# Mutational analysis of an antibody Fv against a DUF2892 protein

The starting design was an antibody Fv set against a largely helical surface of a DUF2892 domain-containing protein from Bacillota.

Target sequence: MFSFPDTTKRVELNTDKYINEKIRKRTLKNIEYYTNKENEEIISRIKKLNKEWDIERLLEANAASAVILSTILGFKVNKKWFYISSIVGGFLLQHALQGWCPPVPIFRRLGVRTSSEIDYEKEILEKLLKAHGGY

Starting design: VH: EVKLVESGGDLVKPGGSLKLSCAASGFTFSKLLMSWVRQTPDKRLEWVATINYDGSEKYYPDSVKGRFTISRDNAKNTLYLQIDSLKSEDTAIYFCARVLRLGVMEYWGQGTSVTVSS VL: DIVMTQSPATLSVTPGDRVSLSCRASQTIEFYLHWYQQKSHESPRLLIKFAMFLASGIPSRFSGSGSGSDFTLSINSVEPEDVGVYYCQNSYDTTLTFGGGTKLEIK

Backbone model:
């Protein structure tokens, strides 16, 4: 049986270390910004983070949309559109197994985070909301 | 302009008691954590107490726990440190500090000197 | 308690030199590391918060790096006004601890 990378680490392990560091620094900068803000602002940020699309959600939405569209076109226009469905399905499978496919480097360079990276920011912001700042 | 002014430092004998005060101005005192940090004669810095914004939580290192009591009066914008059972190792300059969330000591007062000597 | 160890204890430099001051924690403290400067006869002043972010009003020649247990304060081009003692401080848990300090001198 082939060994697959850990679920929570697979995207980070397959992202350029420079890009991972940029994402980490941006996350820390966001946290630092809120260290002197009112609770209402911090709560508003947490609500925005609850709605932030992670890399998995973005890939799934784009892949599913492409498969649906290419399948419809394959039935109604030209059977060659089924090749697009197969290629997109292959990319999604590769991502599921390895945490990487050709679109992933592009999304990571654009700053798209994993759910773990988003949750880390939320966890620290919730710590900021404690009465004494949780230190 | 943020101002923190400590007072109450004195020369005292071992076993005595002393109460330090820190008058705060230029910010909303009741929304921020406050700390006391002392600097011993060898120039080492030692944290001695932190109090949260309403005084419901107080934190001390083991070295001073049971002898030091931090308190605040948000109506007077004043932070206090009660020091009981004074020891010679309590000799230091005591600073009050305004603490940002997650433990950053953002602004420091000028300090008040406490000397414990026979 | 988390022990913070600073090195060197004293650093003598010529103006214009690039210097690095080291701070090591006895366990991981993630990014909860702050740097302070204390000039002679003054109270400490916040330089860097959370390992890397300059405090307000601090010149850009100062920078911080590191995470986990090893941290570095760097001064790109030392100026005579930078003379003083530099302290690191952890805030990882409820017990706050300071390093022993590094004294920066001009030759």
């Amino acid at each position: 049986m082939f060994s697959f990378p850990d679920t929570t680490k697979r995207v980070e392990l397959n992202t350029d270390k420079y890009i991972n560091e940029k994402i980490r620094k941006r996350t820390l900068k966001n946290i630092e910004y809120y260290t002197n803000k009112e609770n209402e602002e911090i709560i508003s940020r947490i609500k925005k983070l609850n709605k932030e699309w992670d890399i998995e959600r973005l890939l799934e939405a784009n892949a599913a949309s492409a498969v649906i569209l290419s399948t419809i076109l394959g039935f109604k226009v030209n059977k060659k559109w089924f090749y697009i469905s197969s290629i997109v399905g292959g990319f999604l499978l590769q991502h599921a197994l390895q945490g990487w496919c050709p679109p992933v480097p592009i999304f990571r360079r654009l700053g798209v985070r994993t759910s773990s990276e988003i949750d880390y920011e939320k966890e620290i912001l919730e710590k900021l909301l404690k009465a004494h700042g949780g230190y | 302009e943020v101002k923190l002014v400590e007072s109450g430092g004195d020369l005292v004998k071992p076993g005595g008691s002393l109460k330090l005060s820190c008058a705060a101005s230029g910010f909303t005192f009741s929304k921020l954590l406050m700390s006391w940090v002392r600097q011993t004669p060898d120039k080492r810095l030692e944290w001695v107490a932190t109090i949260n914004y309403d005084g419901s939580e107080k934190y001390y290192p083991d070295s001073v726990k049971g002898r030091f009591t931090i308190s605040r009066d948000n109506a007077k914008n004043t932070l206090y440190l009660q020091i009981d059972s004074l020891k010679s190792e309590d000799t230091a300059i005591y600073f009050c500090a305004r603490v940002l969330r997650l433990g950053v000591m953002e602004y420091w007062g000028q300090g008040t000197s406490v000397t414990v000597s026979s | 308690d988390i022990v913070m160890t600073q090195s060197p204890a004293t650093l003598s430099v010529t103006p214009g030199d690039r210097v690095s001051l080291s701070c090591r924690a006895s366990q991981t403290i993630e990014f909860y590391l702050h740097w302070y400067q204390q000039k002679s006869h003054e109270s400490p002043r916040l330089l860097i918060k959370f390992a890397m972010f300059l405090a307000s009003g601090i010149p850009s020649r100062f920078s911080g790096s590191g995470s986990g247990s090893d941290f570095t304060l760097s001064i790109n081009s030392v100026e005579p006004e930078d003379v003083g003692v530099y302290y690191c401080q952890n805030s990882y848990d409820t017990t706050l601890t300071f390093g022993g300090g590094t004294k920066l001198e001009i030759k």

All structures and binding changes described here were computed, and none was observed experimentally. Numbering is sequential along each chain, and residues without a chain label belong to the target.

Light-chain Phe31, Phe50, Met52 and Phe53 lay along the helix bearing Lys25, Leu28, Lys29, Glu32 and Thr35. Heavy-chain CDR3 reached both this region and Lys127 and Leu128, while the other heavy-chain loops met Ala131, His132 and Tyr135. Salt bridges joined heavy-chain Lys31 to Glu38 and light-chain Lys49 to Glu32. Each step mutated the best design so far, termed the template, and was compared with it.

## 1. Heavy-chain CDR2 and the light-chain loops

Heavy-chain Thr50→Met + light-chain Glu30→Thr + Phe53→Leu + Tyr92→Leu made predicted binding much weaker. No reliable pose emerged. Heavy-chain Thr50 had hydrogen-bonded to Tyr135 and light-chain Phe53 had covered Leu28, Lys29 and Glu32, making these likelier contributors than the other, peripheral positions.

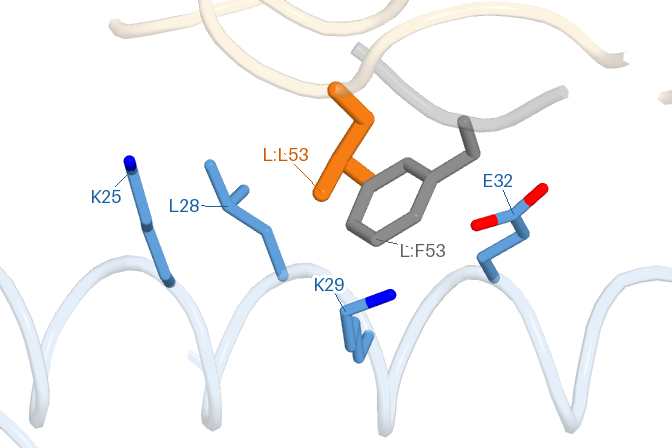
Light-chain Phe53→Leu (old side chain gray, new orange) beside target Lys25, Leu28, Lys29 and Glu32 (blue). The close-ups each come from a single predicted structure, whose polar contacts are dashed; the discussion ignores those that don't recur across predictions.

## 2. Light-chain position 49

Light-chain Lys49→Tyr was predicted to bind better and became the template. This framework residue exchanged its salt bridge with Glu32 for a hydrogen bond while still packing there, suggesting that a hydroxyl-bearing ring suited the site better than a flexible cation. Elsewhere, light-chain Glu30 and Phe31 engaged Tyr120, which may also have helped.

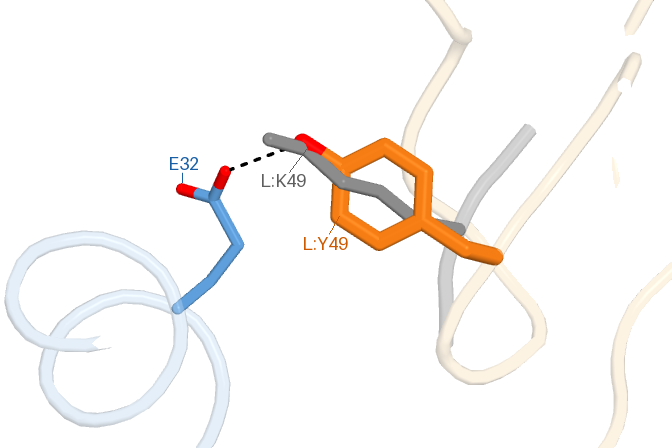
Light-chain Lys49→Tyr beside target Glu32.

## 3. Both CDR2 loops

Heavy-chain Thr50→Trp + Tyr53→Trp + Tyr59→Leu + light-chain Phe53→Trp was expected to reduce affinity sharply. The pose shifted: light-chain Trp53 left Leu28 and Lys29 for Ile31 and Thr35, and light-chain Phe31 lost Leu28 and Tyr120. The bulky tryptophans may have been incompatible with the earlier fit.

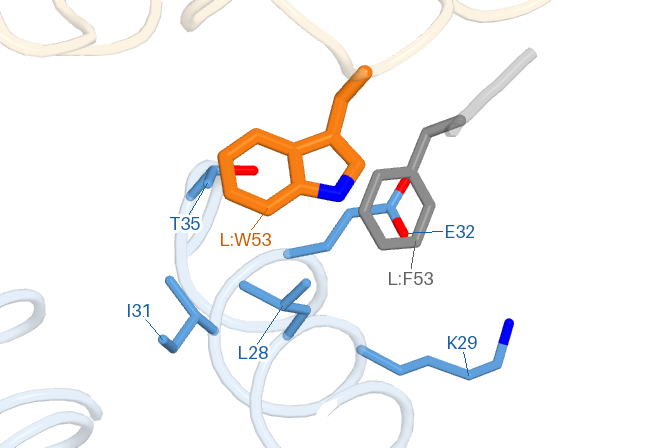
Light-chain Phe53→Trp with target Leu28, Lys29, Ile31, Glu32 and Thr35.

## 4. Heavy-chain CDR2, light-chain CDR1 and CDR2

With heavy-chain Tyr53→Asp + Glu57→Ile + light-chain Tyr32→Ile + Met52→Asp, predicted binding was weaker. The antibody moved, and light-chain Asp52 lost the methionine's packing against Lys25 and Leu28, while heavy-chain Asp53 lost His132. Short, charged side chains were probably poor substitutes for those packing surfaces.

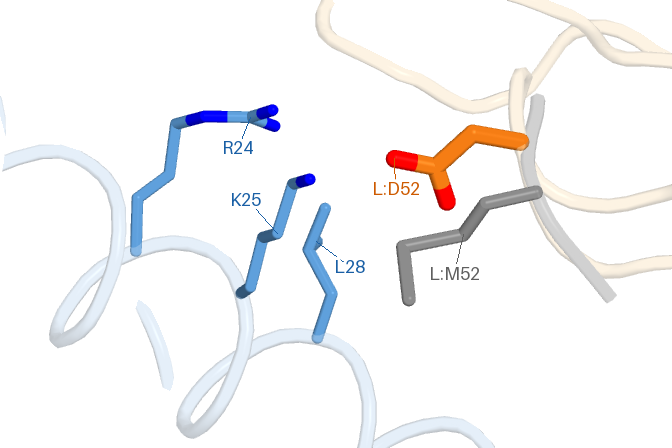
Light-chain Met52→Asp near target Arg24, Lys25 and Leu28.

## 5. The heavy-chain loops and light-chain CDR2

Heavy-chain Leu32→Lys + Tyr53→Arg + Arg101→Gly + light-chain Phe50→Tyr was expected to enhance affinity and was carried forward. Light-chain Tyr50 kept its ring contacts and added a hydrogen bond to Thr35, and heavy-chain Arg53 added one to His132. Heavy-chain Gly101 gave up the arginine's bond to Asn39 and most of its packing, while heavy-chain Lys32 only grazed Asn36. No single mutation could be credited.

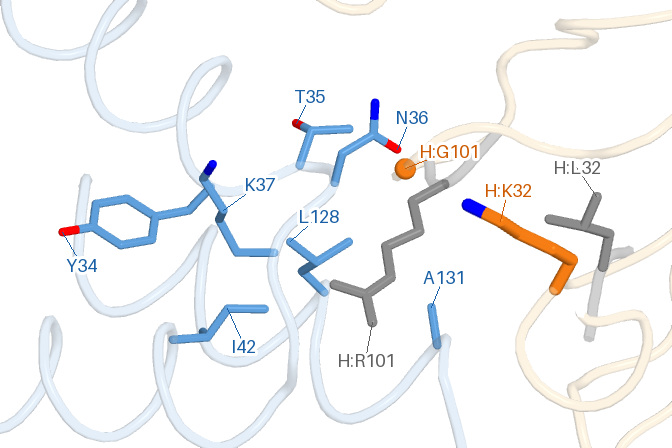
Heavy-chain Arg101→Gly + Leu32→Lys with target residues including Thr35, Asn36, Leu128 and Ala131.

## 6. Heavy-chain position 53

Heavy-chain Arg53→Leu left predicted binding essentially unchanged, and the template kept arginine. Leucine still rested against His132 without the hydrogen bond, implying that this bond contributed little.

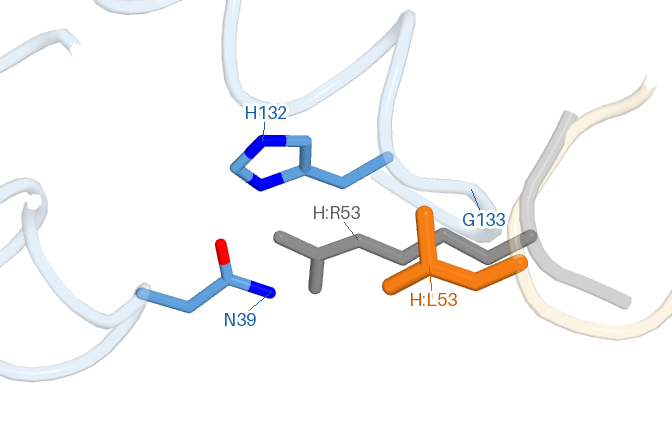
Heavy-chain Arg53→Leu near target Asn39, His132 and Gly133.

## 7. Paired positions in each chain

Heavy-chain Leu33→Ile + Arg53→Val + light-chain Tyr49→Asp + Tyr50→Asp was predicted to bind far worse. The variant could not be placed with confidence. Both tyrosines had packed against Glu32, so the aspartates plausibly removed ring contacts while bringing repulsive charges toward that carboxylate.

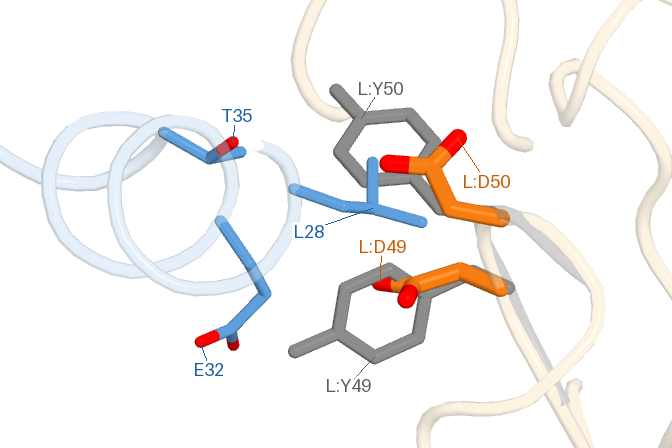
Light-chain Tyr49→Asp + Tyr50→Asp overlaid on the template's pose, with target Leu28, Glu32 and Thr35.

## 8. Light-chain position 53

After light-chain Phe53→Val, predicted binding was much weaker. The pose became uncertain. Valine is hydrophobic but short and branched, and presumably could not span Leu28, Lys29 and Glu32 as the phenyl ring had.

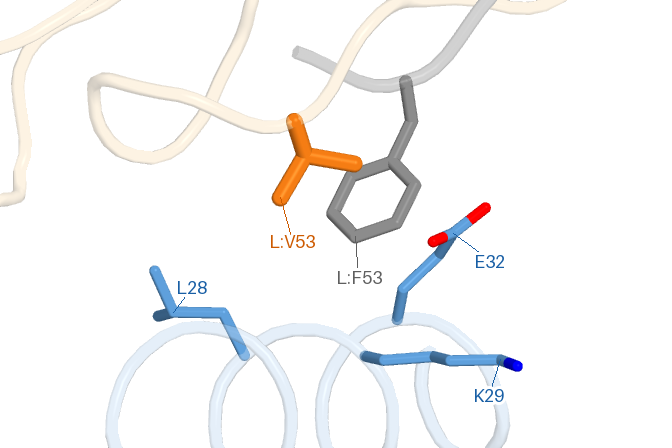
Light-chain Phe53→Val beside target Leu28, Lys29 and Glu32.

## 9. Heavy-chain position 33

Heavy-chain Leu33→Pro was predicted to bind about equally well and was not adopted. Leucine had packed against Ala131 and His132, whereas proline merely brushed Ala131, so this packing appeared dispensable.

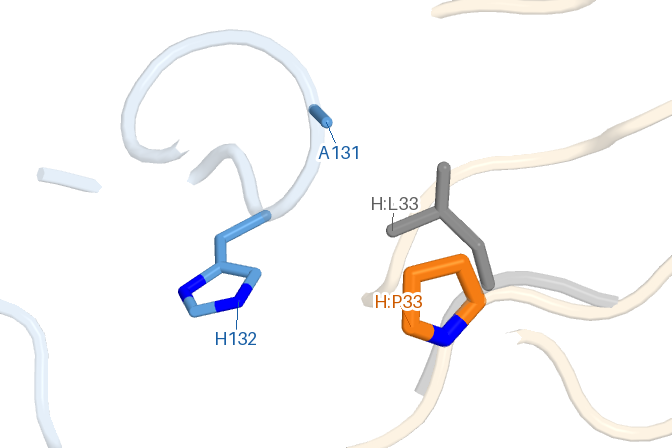
Heavy-chain Leu33→Pro beside target Ala131 and His132.

## 10. Heavy-chain position 33 revisited

Heavy-chain Leu33→Ile had no appreciable effect on expected affinity, and the template stood. The isomer preserved contact with Ala131 and His132. Its neutrality suggested that the loss in step 7 arose from the accompanying mutations.

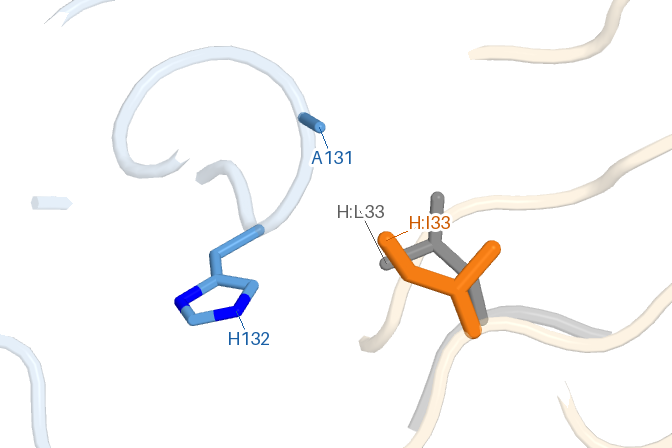
Heavy-chain Leu33→Ile beside target Ala131 and His132.

## 11. Light-chain position 50

Light-chain Tyr50→Pro was expected to reduce affinity greatly. No dependable complex was obtained. Proline lacks both the aromatic ring that lay against Glu32 and Thr35 and a hydroxyl for bonding to Thr35, and its constrained backbone may also have distorted the loop.

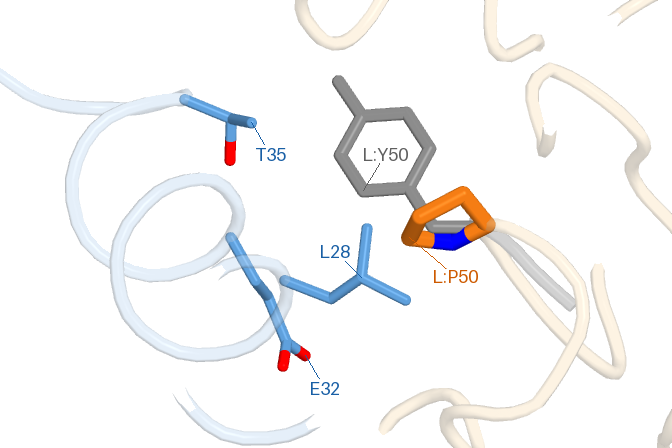
Light-chain Tyr50→Pro near target Leu28, Glu32 and Thr35.

## 12. Heavy-chain CDR3 and light-chain positions 31 and 49

Heavy-chain Leu100→Tyr + Leu102→Gly + light-chain Phe31→Tyr + Tyr49→Leu gave far weaker predicted binding. Without a trustworthy pose, only the former contacts offered clues. Glycine removed the side chain lying on Lys127 and Leu128, and light-chain Leu49 could not reproduce the hydrogen bond to Glu32. The new tyrosines might also have crowded their sites.

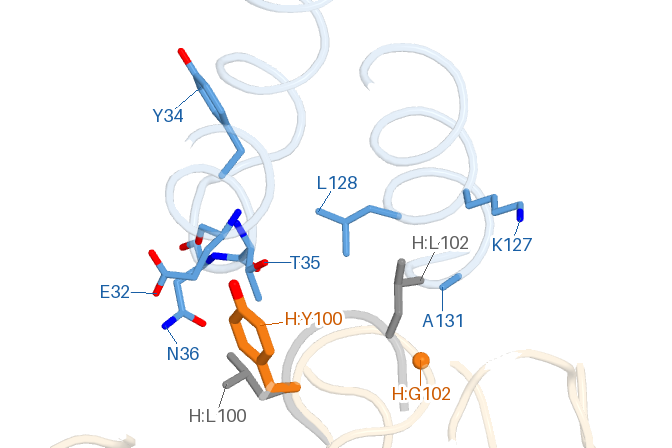
Heavy-chain Leu100→Tyr + Leu102→Gly overlaid on the template's pose, with target residues including Thr35, Lys127 and Leu128.

## 13. Loops of both chains

Heavy-chain Arg53→His + Glu106→Asp + light-chain Tyr32→Leu + Tyr50→Phe was predicted to bind much worse. In an altered pose, heavy-chain His53 met Gly133 instead of His132, and light-chain Phe50 retained Glu32 but lost Thr35. This was consistent with a role for the light-chain Tyr50 hydroxyl, although that was not isolated.

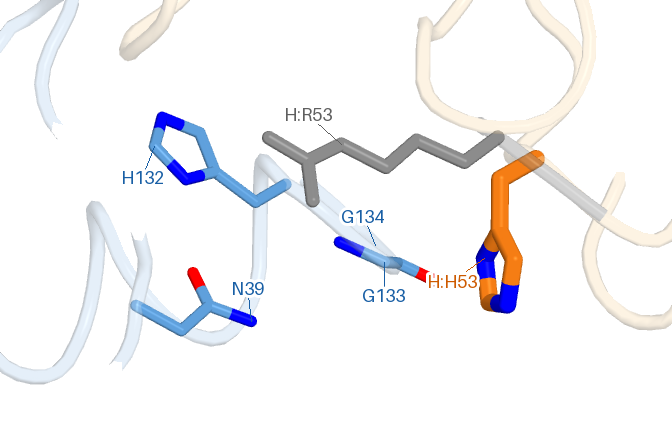
Heavy-chain Arg53→His near target Asn39, His132, Gly133 and Gly134.

## 14. Heavy-chain CDR3 and the light-chain loops

With heavy-chain Leu100→Asn + light-chain Tyr32→Phe + Ala51→Thr + Asp93→Asn, predicted binding was stronger, and the variant became the template. Light-chain Phe32 settled against Ile124, which tyrosine had only skimmed. Heavy-chain Leu102 also gained Ile124, and light-chain Phe31 gained Ile31. Heavy-chain Asn100 stayed on Thr35, and light-chain Thr51 and Asn93 made no persistent contact. Closer hydrophobic packing was a plausible explanation, but the gain belonged to the combination.

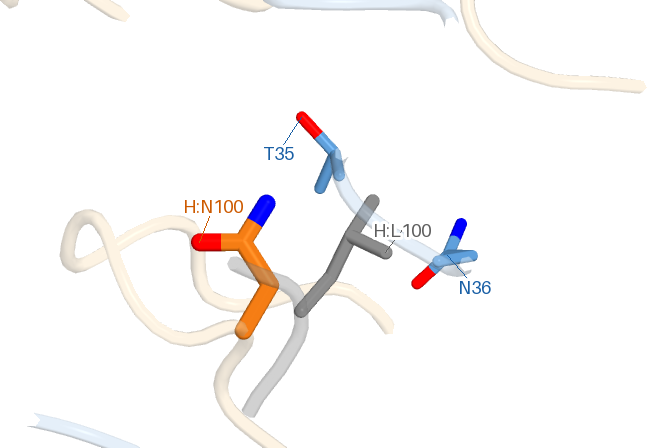
Heavy-chain Leu100→Asn beside target Thr35 and Asn36.

## 15. Light-chain position 31

Light-chain Phe31→Gln was expected to reduce affinity. Glutamine kept Leu28 and hydrogen-bonded to Arg24, but relinquished Ile31, Tyr120 and Ile124. The new polar bond apparently did not repay the lost hydrophobic contact.

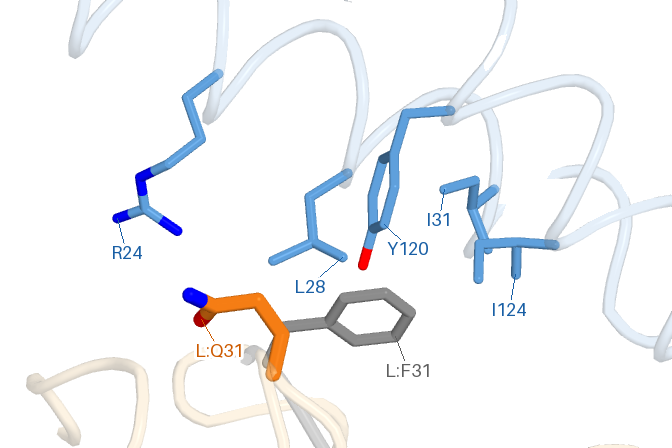
Light-chain Phe31→Gln among target Arg24, Leu28, Ile31, Tyr120 and Ile124.

## 16. Light-chain position 31 revisited

Light-chain Phe31→Met made predicted binding far weaker. Methionine lay against Arg24 and Leu28 and likewise lost Ile31, Tyr120 and Ile124, suggesting that the site needed the ring's shape as well as hydrophobicity. The contacts did not fully explain why it fared worse than glutamine.

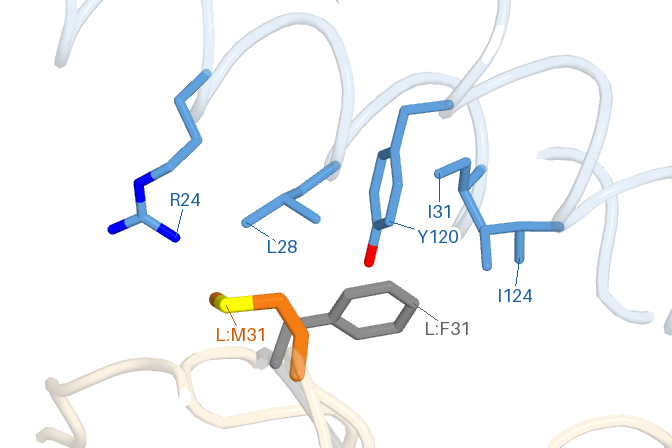
Light-chain Phe31→Met among target Arg24, Leu28, Ile31, Tyr120 and Ile124.

## 17. Light-chain position 53 revisited

Light-chain Phe53→Arg was predicted to bind much worse. Arginine formed a salt bridge with Glu32 but abandoned Leu28 and Lys29, and light-chain Tyr50 lost its packing against Thr35. Complementary charge seemed unable to replace the ring's coverage of the helix.

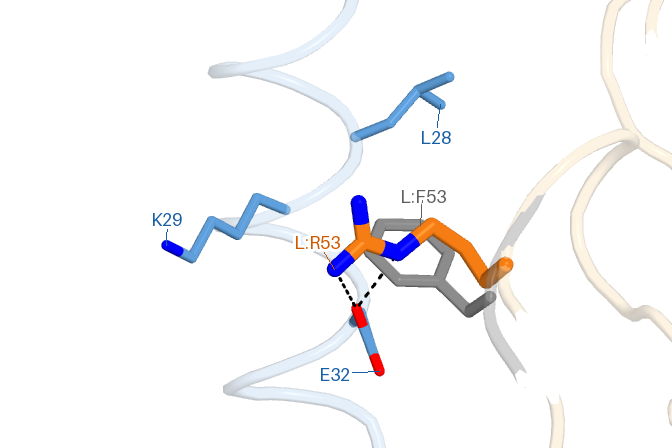
Light-chain Phe53→Arg beside target Leu28, Lys29 and Glu32.

## The resulting design and the target's preferences

The template from step 14 was the best design overall, with a confidently modelled interface and far stronger predicted binding than the starting design. It combined heavy-chain Leu32→Lys + Tyr53→Arg + Leu100→Asn + Arg101→Gly with light-chain Tyr32→Phe + Lys49→Tyr + Phe50→Tyr + Ala51→Thr + Asp93→Asn.

Final design: VH: EVKLVESGGDLVKPGGSLKLSCAASGFTFSKKLMSWVRQTPDKRLEWVATINRDGSEKYYPDSVKGRFTISRDNAKNTLYLQIDSLKSEDTAIYFCARVNGLGVMEYWGQGTSVTVSS VL: DIVMTQSPATLSVTPGDRVSLSCRASQTIEFFLHWYQQKSHESPRLLIYYTMFLASGIPSRFSGSGSGSDFTLSINSVEPEDVGVYYCQNSYNTTLTFGGGTKLEIK

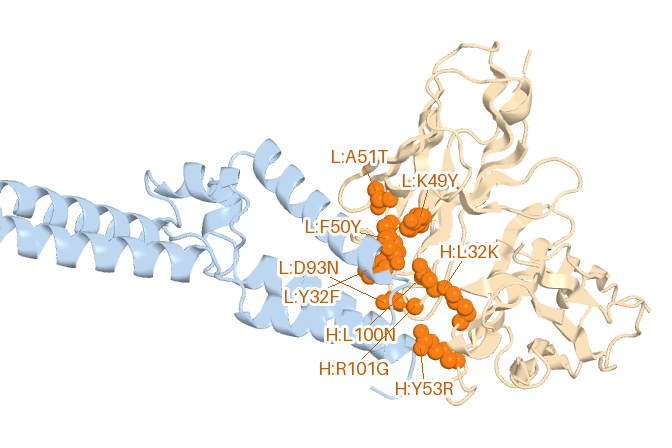
The final complex, with the target pale blue, the antibody pale orange and side chains that differ from the start as orange spheres.

The predictions favored an interface carried by light-chain aromatic residues. Single mutations supported light-chain Phe31 across Leu28, Ile31, Tyr120 and Ile124, light-chain Phe53 across Leu28, Lys29 and Glu32, and light-chain Tyr49 and Tyr50, which combined packing with hydrogen bonds to Glu32 and Thr35, respectively. Hydrophobic light-chain Phe32 and heavy-chain Leu102 against Ile124 were supported only by combined mutations, and the salt bridge from heavy-chain Lys31 to Glu38 went untested.

Near His132 there was more latitude: heavy-chain position 33 accepted leucine, isoleucine or proline, and heavy-chain position 53 arginine or leucine. The predictions disfavored replacing the central light-chain rings with small or flexible side chains, even for a new hydrogen bond or salt bridge. Less directly, they argued against acidic residues facing Glu32 and against introducing several tryptophans together.